# Tuning a nanobody against D-ribose pyranase

The target is D-ribose pyranase from Eubacteriales.

Target sequence: MKKNGILNAQLSQAIAEARHGDTIIILDAGMAVPSDCNYIDLGLVRGIPSFLEVLRAVLNDLVAEQYEVFDLMPQYNPDMYKTIQEMLPNIPGGTASEQKIKELMPTAKAVIRTGEFGSCCNLVLYSASGISRYVEKFHVEFPRVAD

Starting nanobody, numbered sequentially rather than by an antibody scheme: QVQLQESGGGLVQAGGSLRLSCAASERISSNFHVGWFRQGPGKEREFAAAIAWSSGIKYYADSVKGRFTISRDNDKNTVYLQMNSLKPDDTAVYYCAAFRRFSFDEEELLRNVDYWGQGTQVTVSS

This is the structural model for those sequences.
Amino acid sequence: MKKNGILNAQLSQAIAEARHGDTIIILDAGMAVPSDCNYIDLGLVRGIPSFLEVLRAVLNDLVAEQYEVFDLMPQYNPDMYKTIQEMLPNIPGGTASEQKIKELMPTAKAVIRTGEFGSCCNLVLYSASGISRYVEKFHVEFPRVAD
Amino acid sequence: QVQLQESGGGLVQAGGSLRLSCAASERISSNFHVGWFRQGPGKEREFAAAIAWSSGIKYYADSVKGRFTISRDNDKNTVYLQMNSLKPDDTAVYYCAAFRRFSFDEEELLRNVDYWGQGTQVTVSS
């Protein structure tokens, strides 16, 4: 039994395989996914797992150097956009169109479906080389999830 | 216009503890981080710790991680910095600050601070 970290075997493998410039994509419940990608459907029921729960688990195990949020997120879900920026203070962020996100899916190390029903909760993470100075500047401590 | 008032500074022996407080004059907007920068003798002002007001996410400089703990009291519009295992190198003026966004570029981060406190002196003797 693993002591800690991600229990899902497919997701654990994808993160272990990710190298510099590889992508990990985290999706809300609704974005369409093509058949030719490494699709990991974690959705159980509405809201479970949430986008932020999955993002936290991934960030505890992945060194990211850049991220892009779905380009409609700043307008239609500004609270989620703000929270993502707060979770990732050490690396540059940007936006990606739906077209760009879908074009990345066939080559992504993981395309992760969540149960998130909040609008536009789609994010691309770019895997670092593991020696990025950006990930060392601020230690980030997430609040504990209450039972 | 938000005003930030620090308290709790003083003289302490190495290995000791202090707790700093920063009270805001008005309710802090949910889009702010509130925290502490410090400036030691002959050094540039540097980030120490902050908390995101809405999400409760906490941030620490590597030099204080594991020794300092930031917390907040929303009802009192107050942020606390518990400083344990203090070292002489922690001697500095500690400034409370409110800012909206982090930047990995410290010069940009400092330029983007919206509100500064007046500072409180912490002196750690050997």
């Amino acid at each position: 039994m693993k002591k800690n970290g991600i229990l899902n075997a497919q997701l654990s493998q994808a993160i272990a395989e990710a190298r510099h410039g590889d992508t990990i994509i985290i999706l809300d419940a609704g974005m369409a996914v093509p058949s030719d990608c490494n699709y990991i459907d974690l959705g159980l029921v509405r809201g479970i797992p949430s986008f932020l729960e999955v993002l936290r688990a991934v960030l505890n195990d992945l060194v990211a150097e850049q991220y892009e949020v779905f380009d409609l997120m700043p307008q239609y879900n500004p609270d989620m956009y703000k929270t993502i920026q707060e979770m990732l203070p050490n690396i540059p962020g940007g936006t990606a169109s739906e077209q760009k996100i879908k074009e990345l899916m066939p080559t992504a190390k993981a395309v992760i479906r969540t149960g998130e029903f909040g609008s536009c909760c789609n994010l691309v993470l770019y895997s670092a080389s593991g020696i990025s100075r950006y990930v060392e500047k601020f230690h980030v401590e997430f609040p504990r999830v209450a039972d | 216009q938000v005003q930030l008032q620090e308290s709790g500074g003083g003289l302490v022996q190495a290995g000791g503890s202090l707790r700093l407080s920063c009270a805001a004059s008005e309710r802090i907007s949910s889009n702010f981080h509130v925290g502490w920068f410090r400036q030691g003798p002959g050094k540039e002002r540097e980030f120490a710790a902050a908390i995101a007001w809405s999400s409760g996410i906490k941030y620490y400089a590597d030099s204080v991680k594991g020794r300092f703990t930031i917390s907040r009291d929303n009802d009192k519009n107050t942020v606390y910095l518990q400083m344990n295992s203090l070292k002489p190198d922690d001697t500095a003026v500690y400034y409370c600050a409110a800012f909206r966004r982090f930047s990995f570029d410290e010069e940009e981060l400092l330029r983007n601070v919206d509100y500064w406190g007046q500072g409180t002196q912490v002196t750690v003797s050997s």

All structures and binding effects here are computed, not measured.

## 1. What does Asn31Ser + Ile57Phe do?

The nanobody's Asn31, in CDR1, grazes target Lys82. Its Ile57, in CDR2, packs against target Glu86, Met87, Phe142 and Pro143.

Result: By the model, this mutant is much less likely to bind, with no reliable pose. A rigid ring may not fit where isoleucine sits, though Ser31 could also contribute.

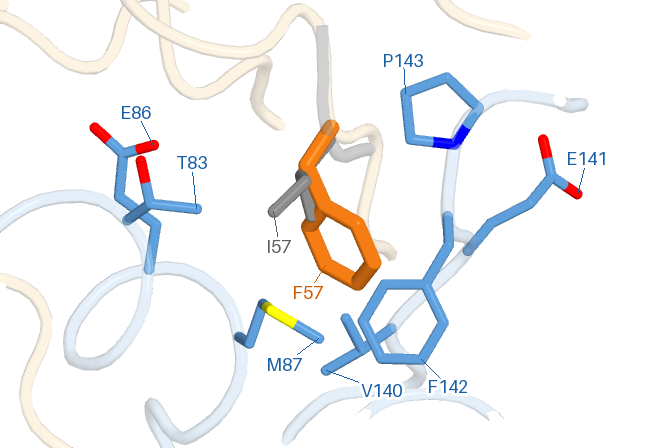
Ile57Phe, overlaid on the starting pose near Glu86, Met87 and Phe142, with the old side chain gray, the new one orange and target residues blue. These views use one predicted model apiece and draw its polar contacts as dashes; a bond that most other predictions lack is treated as absent in the text.

## 2. How does Phe102Trp fare?

Phe102, in CDR3, rests against target Pro89 and Phe138.

Result: Predicted binding becomes far less likely, and the model cannot place the nanobody confidently. Tryptophan is probably too bulky for this hydrophobic spot.

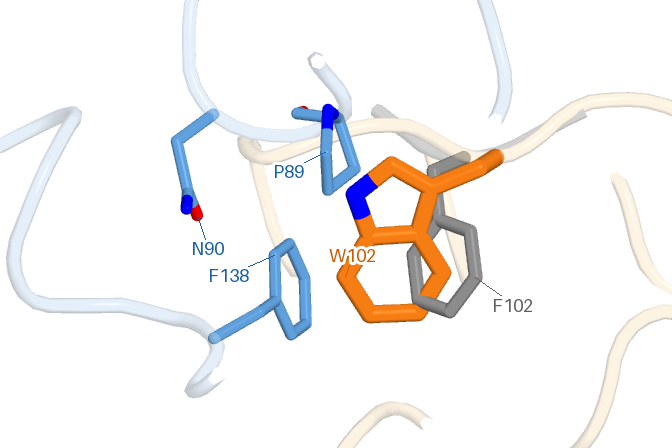
Phe102Trp, overlaid on the starting pose beside target Pro89 and Phe138.

## 3. What about Phe102Met + Phe104Leu?

Both CDR3 rings become nonaromatic. Phe102 contacts target Pro89 and Phe138, while Phe104 packs against Asn90 and Pro92 and makes a backbone hydrogen bond to Lys137.

Result: The mutant is more likely to bind, by the model, and becomes the parent sequence for what follows. Met102 keeps both contacts, and Leu104 lies against target Asn90, Lys137 and Phe138. Elsewhere, nanobody His33 meets target Glu86, and Lys58 gains a salt bridge to target Glu141. More flexible side chains may seat the loop better, but neither substitution is isolated.

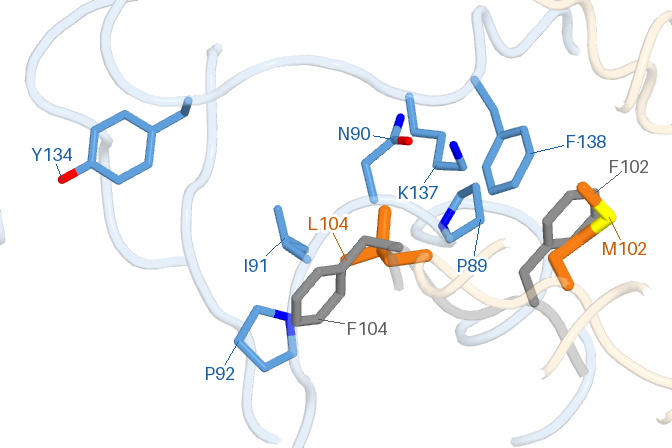
Phe102Met + Phe104Leu near target Pro89, Asn90, Lys137 and Phe138.

## 4. What follows from Ala52Gly + Leu109Tyr?

Ala52, in CDR2, brushes target Glu86. Leu109, in CDR3, packs against target Phe138.

Result: The model finds binding much less likely and settles on no pose. Tyrosine could crowd Phe138, or glycine could loosen CDR2.

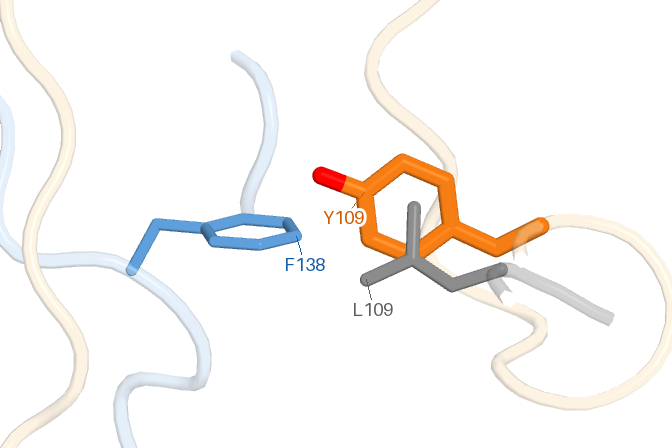
Leu109Tyr beside target Phe138.

## 5. What does Ser55Tyr + Leu104Phe change?

Ser55, in CDR2, hydrogen-bonds to Glu86 on the target's helix. Leu104 contacts target Asn90, Lys137 and Phe138.

Result: This mutant is far less likely to bind, by the model, and lacks a credible pose. The starting design docks with Phe104, so suspicion leans toward tyrosine overfilling serine's place.

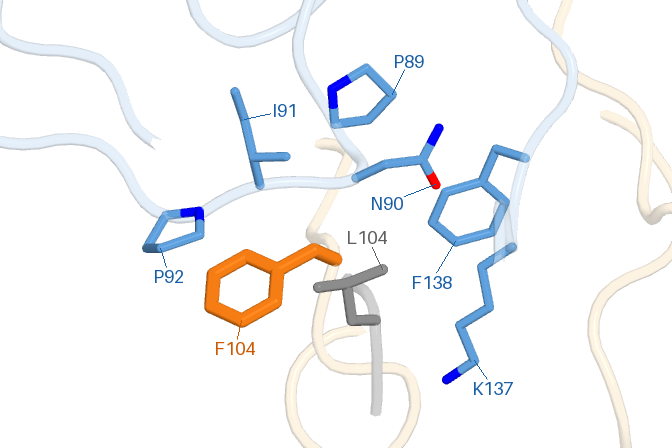
Leu104Phe near target Asn90, Pro92 and Lys137.

## 6. How does Ser54Asp compare?

In the parent sequence, Ser54 of CDR2 only skims target Glu86.

Result: Binding is less likely, by the model. Asp54 grazes target Lys82 without forming a salt bridge, and its negative charge may be unwelcome near Glu86.

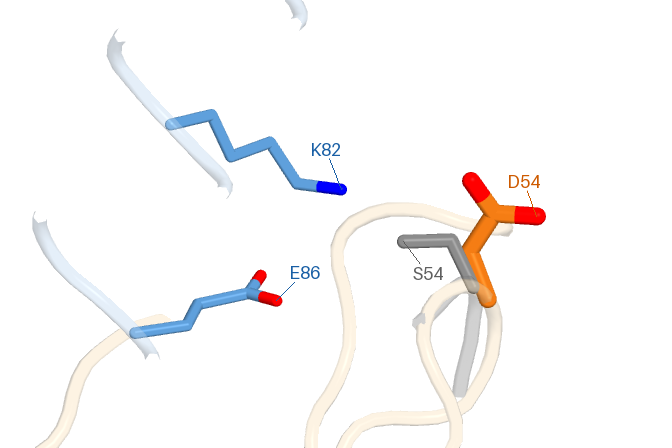
Ser54Asp near target Lys82 and Glu86.

## 7. What happens with Gly56Gln?

Gly56, in CDR2, has marginal contact with target Glu141 and Pro143.

Result: The model rates binding about equally likely, so the parent sequence stays. Glutamine touches the same residues just as lightly, suggesting room here but little to grip.

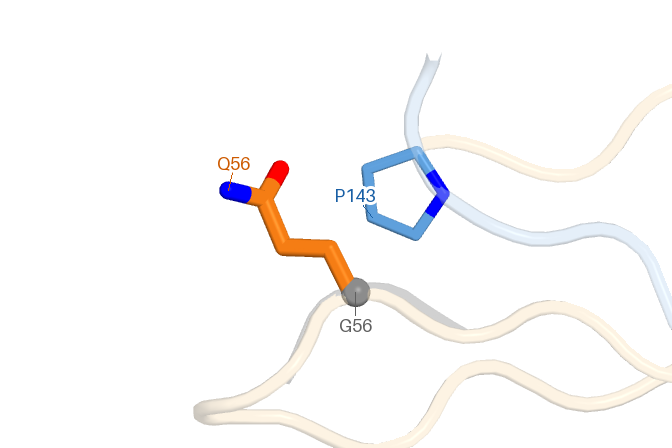
Gly56Gln beside target Pro143.

## 8. And His33Ile?

His33, in CDR1, packs against target Glu86.

Result: By the model, the mutant is more likely to bind, and it takes over as the parent sequence. Yet Ile33 makes no lasting target contact, and a hydrogen bond from nanobody Asp62 to target His139 disappears. The contacts do not explain the gain; isoleucine may help support the nanobody's own loops.

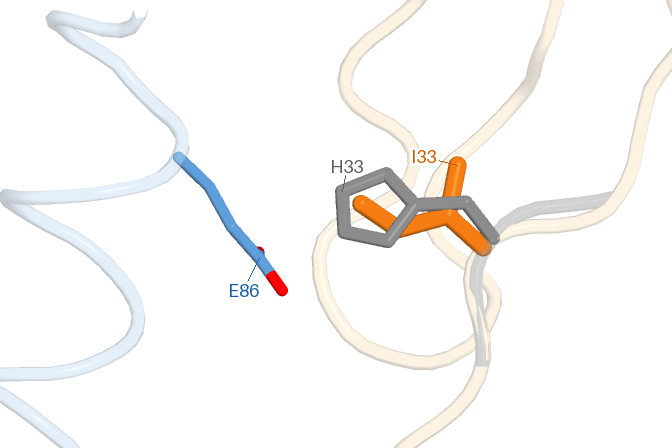
His33Ile near target Glu86.

## 9. Where does Ser55Gly + Ile57His lead?

Ser55 hydrogen-bonds to target Glu86, and Ile57 nestles against Glu86, Met87 and Phe142.

Result: The computed chance of binding falls sharply, with no dependable pose. Glycine lacks serine's hydroxyl, and histidine brings polarity to a largely hydrophobic patch. Either could be responsible.

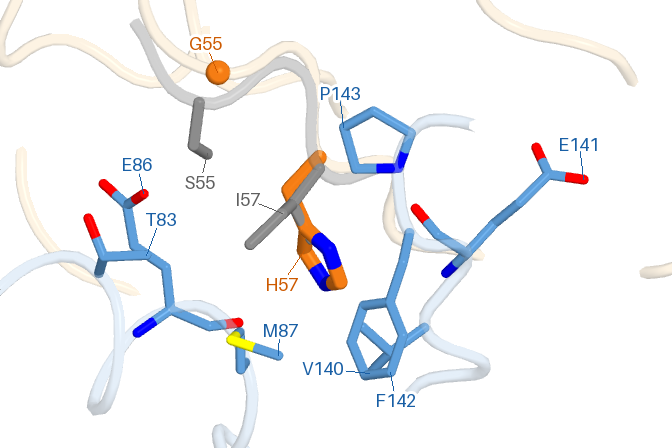
Ser55Gly + Ile57His, overlaid on the parent's pose near target Glu86, Met87 and Phe142.

## 10. What is the effect of Gly56His + Lys58Tyr?

Gly56 skims target Glu141 and Pro143. Lys58, also in CDR2, packs against Glu141 on the target's strand, and their backbones share a hydrogen bond.

Result: Here the model makes binding much less likely and offers no firm pose. Since position 56 tolerates glutamine, losing the positive charge beside Glu141 is a plausible cause, though histidine is not cleared.

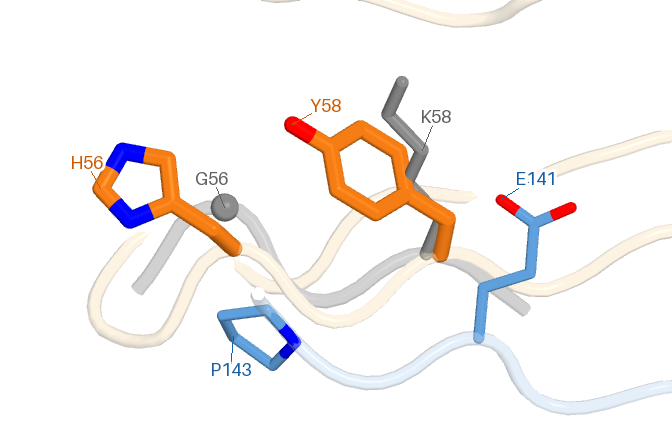
Gly56His + Lys58Tyr beside target Glu141 and Pro143.

## 11. How does Arg101His + Met102Phe turn out?

Arg101, in CDR3, grazes target Gln85. Met102 packs against target Pro89 and Phe138.

Result: This mutant is more likely to bind, by the model, and is the new parent sequence. His101 packs against target Lys82, the restored Phe102 keeps methionine's partners, and nanobody Asp62 regains its bond to target His139. Histidine, usually neutral, may suit a neighboring lysine better than arginine does, but the two substitutions cannot be separated.

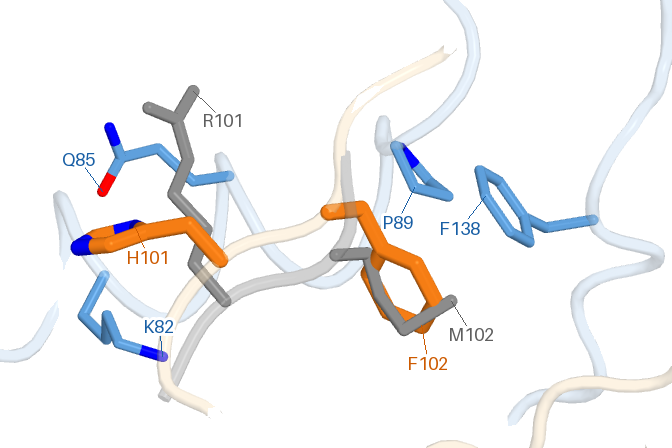
Arg101His + Met102Phe near target Lys82, Gln85, Pro89 and Phe138.

## 12. What comes of Ile33His + Leu104Phe?

Both positions return to their starting residues. Ile33 now brushes target Lys82 and Glu86, while Leu104 contacts Asn90, Lys137 and Phe138.

Result: By the model, binding is far less likely. His33 packs against target Glu86. Phe104 lies along target Asn90, Ile91 and Pro92, with backbone hydrogen bonds to Pro89 and Lys137, and nanobody Tyr60 gains packing against target His139.

However, nanobody Asn31 and Arg100 lose their backbone hydrogen bonds to target Lys82, and Asp62 loses its bond to His139. Local gains seem to cost anchoring elsewhere. This mutant differs from the start only by Arg101His, so that substitution alone does not account for the progress.

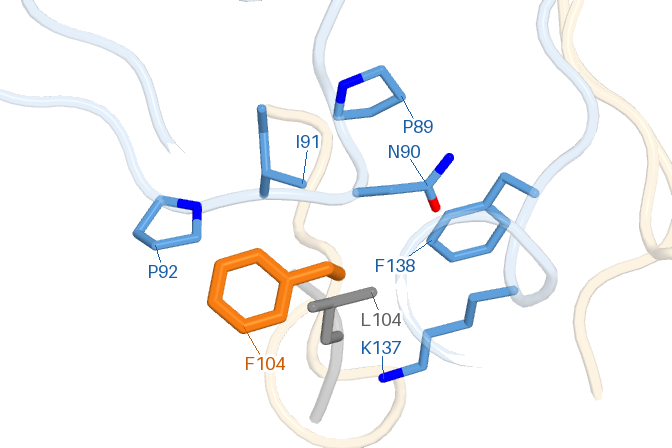
Leu104Phe near target Pro89, Asn90, Ile91, Pro92 and Lys137.

## 13. What about Tyr59Arg + Leu104Asp?

Tyr59, in CDR2, hydrogen-bonds to the backbone of target Glu86 and packs against Glu86, Pro89 and Val140. Leu104 leans on target Asn90, Lys137 and Phe138.

Result: The mutant is predicted to be much less likely to bind, and no convincing pose emerges. Both substitutions put charge against partly nonpolar surfaces, where shedding water is probably costly.

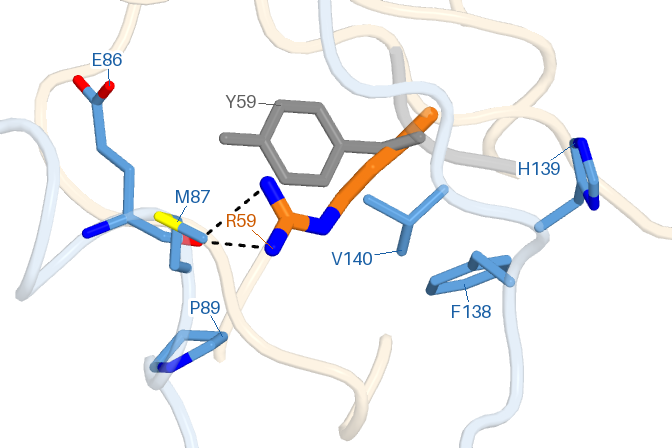
Tyr59Arg near target Glu86, Pro89 and Val140.

## 14. How does Ile57Lys + Phe102Val fare?

Ile57 contacts target Glu86, Met87 and Phe142, while Phe102 covers Pro89 and Phe138.

Result: Modelled binding is again far less likely, with the pose uncertain. Lysine may be too polar for Met87 and Phe142, and valine may lack the reach of phenylalanine or methionine.

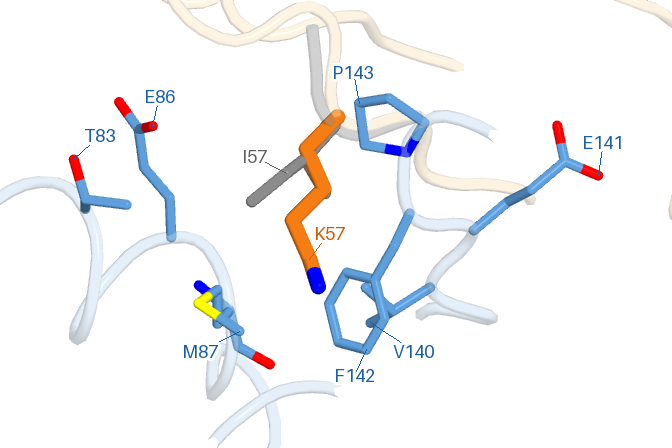
Ile57Lys, overlaid on the parent's pose near target Glu86, Met87 and Phe142.

## 15. What does Ile57Leu + Tyr59Phe do?

Ile57 sits against target Glu86, Met87 and Phe142. Tyr59 contacts Pro89, Val140 and Glu86, hydrogen-bonding to the latter's backbone.

Result: Even these conservative substitutions leave the mutant much less likely to bind, by the model, with no trustworthy pose. Leucine moves a branch point and phenylalanine drops a hydroxyl, so exact shape, the hydrogen bond or both appear to matter.

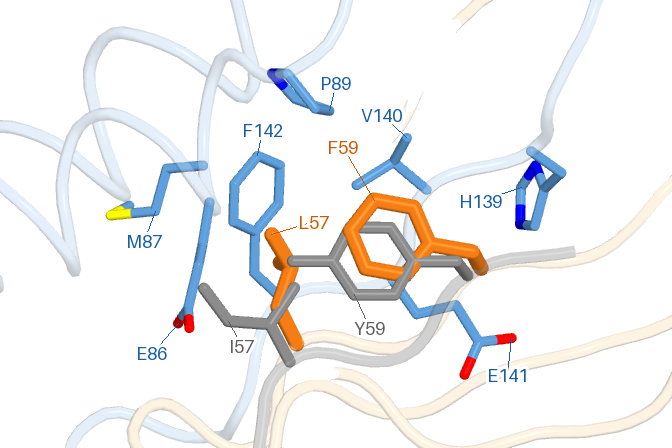
Ile57Leu + Tyr59Phe near target Glu86, Met87, Pro89 and Val140.

## 16. And Ile57Trp + Tyr59Val?

These same CDR2 positions flank target Glu86, with Ile57 toward Met87 and Phe142, and Tyr59 toward Pro89 and Val140.

Result: The model judges binding far less likely and cannot dock the mutant with confidence. Tryptophan may crowd one site while valine underfills the other.

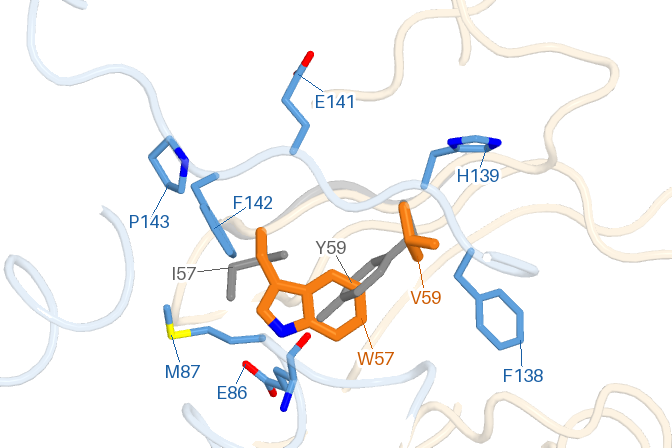
Ile57Trp + Tyr59Val, overlaid on the parent's pose near target Glu86, Met87 and Phe142.

## 17. What happens with Ser55Asp + Ser103Tyr?

Ser55 hydrogen-bonds to target Glu86. Ser103, in CDR3, lightly touches target Lys137 and Phe138.

Result: This mutant is much less likely to bind, by the model, and has no well-defined pose. Aspartate probably repels Glu86, although tyrosine's bulk could also interfere.

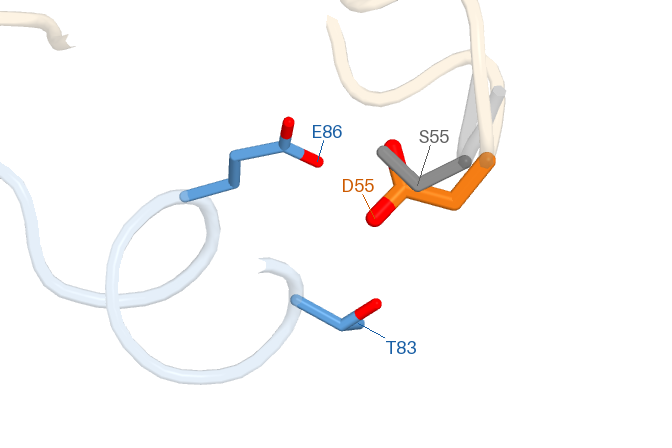
Ser55Asp, overlaid on the parent's pose beside target Thr83 and Glu86.

## The best design

Mutant 11 comes out on top, carrying His33Ile + Arg101His + Phe104Leu relative to the start. By the model, it is far more likely to bind than the starting nanobody, and its interface is confidently predicted.

Final sequence: QVQLQESGGGLVQAGGSLRLSCAASERISSNFIVGWFRQGPGKEREFAAAIAWSSGIKYYADSVKGRFTISRDNDKNTVYLQMNSLKPDDTAVYYCAAFRHFSLDEEELLRNVDYWGQGTQVTVSS

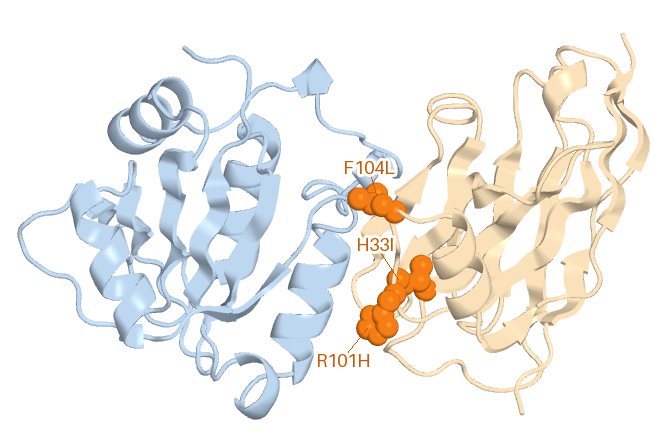
The final complex, with the target pale blue, the nanobody pale orange and side chains that differ from the start as orange spheres.

## What this target wants

Around target Glu86, the predictions favor the original CDR2: small Ala52, a hydroxyl at Ser55, branched hydrophobic Ile57, and Tyr59 with both ring and hydroxyl. Every mutant altering these fares much worse, though always with a second substitution present. Nanobody Lys58 and Tyr60 pair their backbones with the target's strand at Glu141 and His139, supported by Asp62 and Lys65.

Around target Phe138, the model prefers moderately sized hydrophobic side chains: Phe47, phenylalanine or methionine at 102, and leucine at 104 and 109. Nearby, nanobody Glu106 forms a salt bridge with target Lys137. Target Lys82 is held by nanobody His101 and backbone hydrogen bonds involving Asn31 and Arg100. Isoleucine is favored over histidine at 33 despite little direct contact.

The predictions argue against tryptophan at 102 and aspartate at 54. Less certainly, they also disfavor charge at 55, 57, 59 or 104, and new rings at 55, 57, 58 or 109.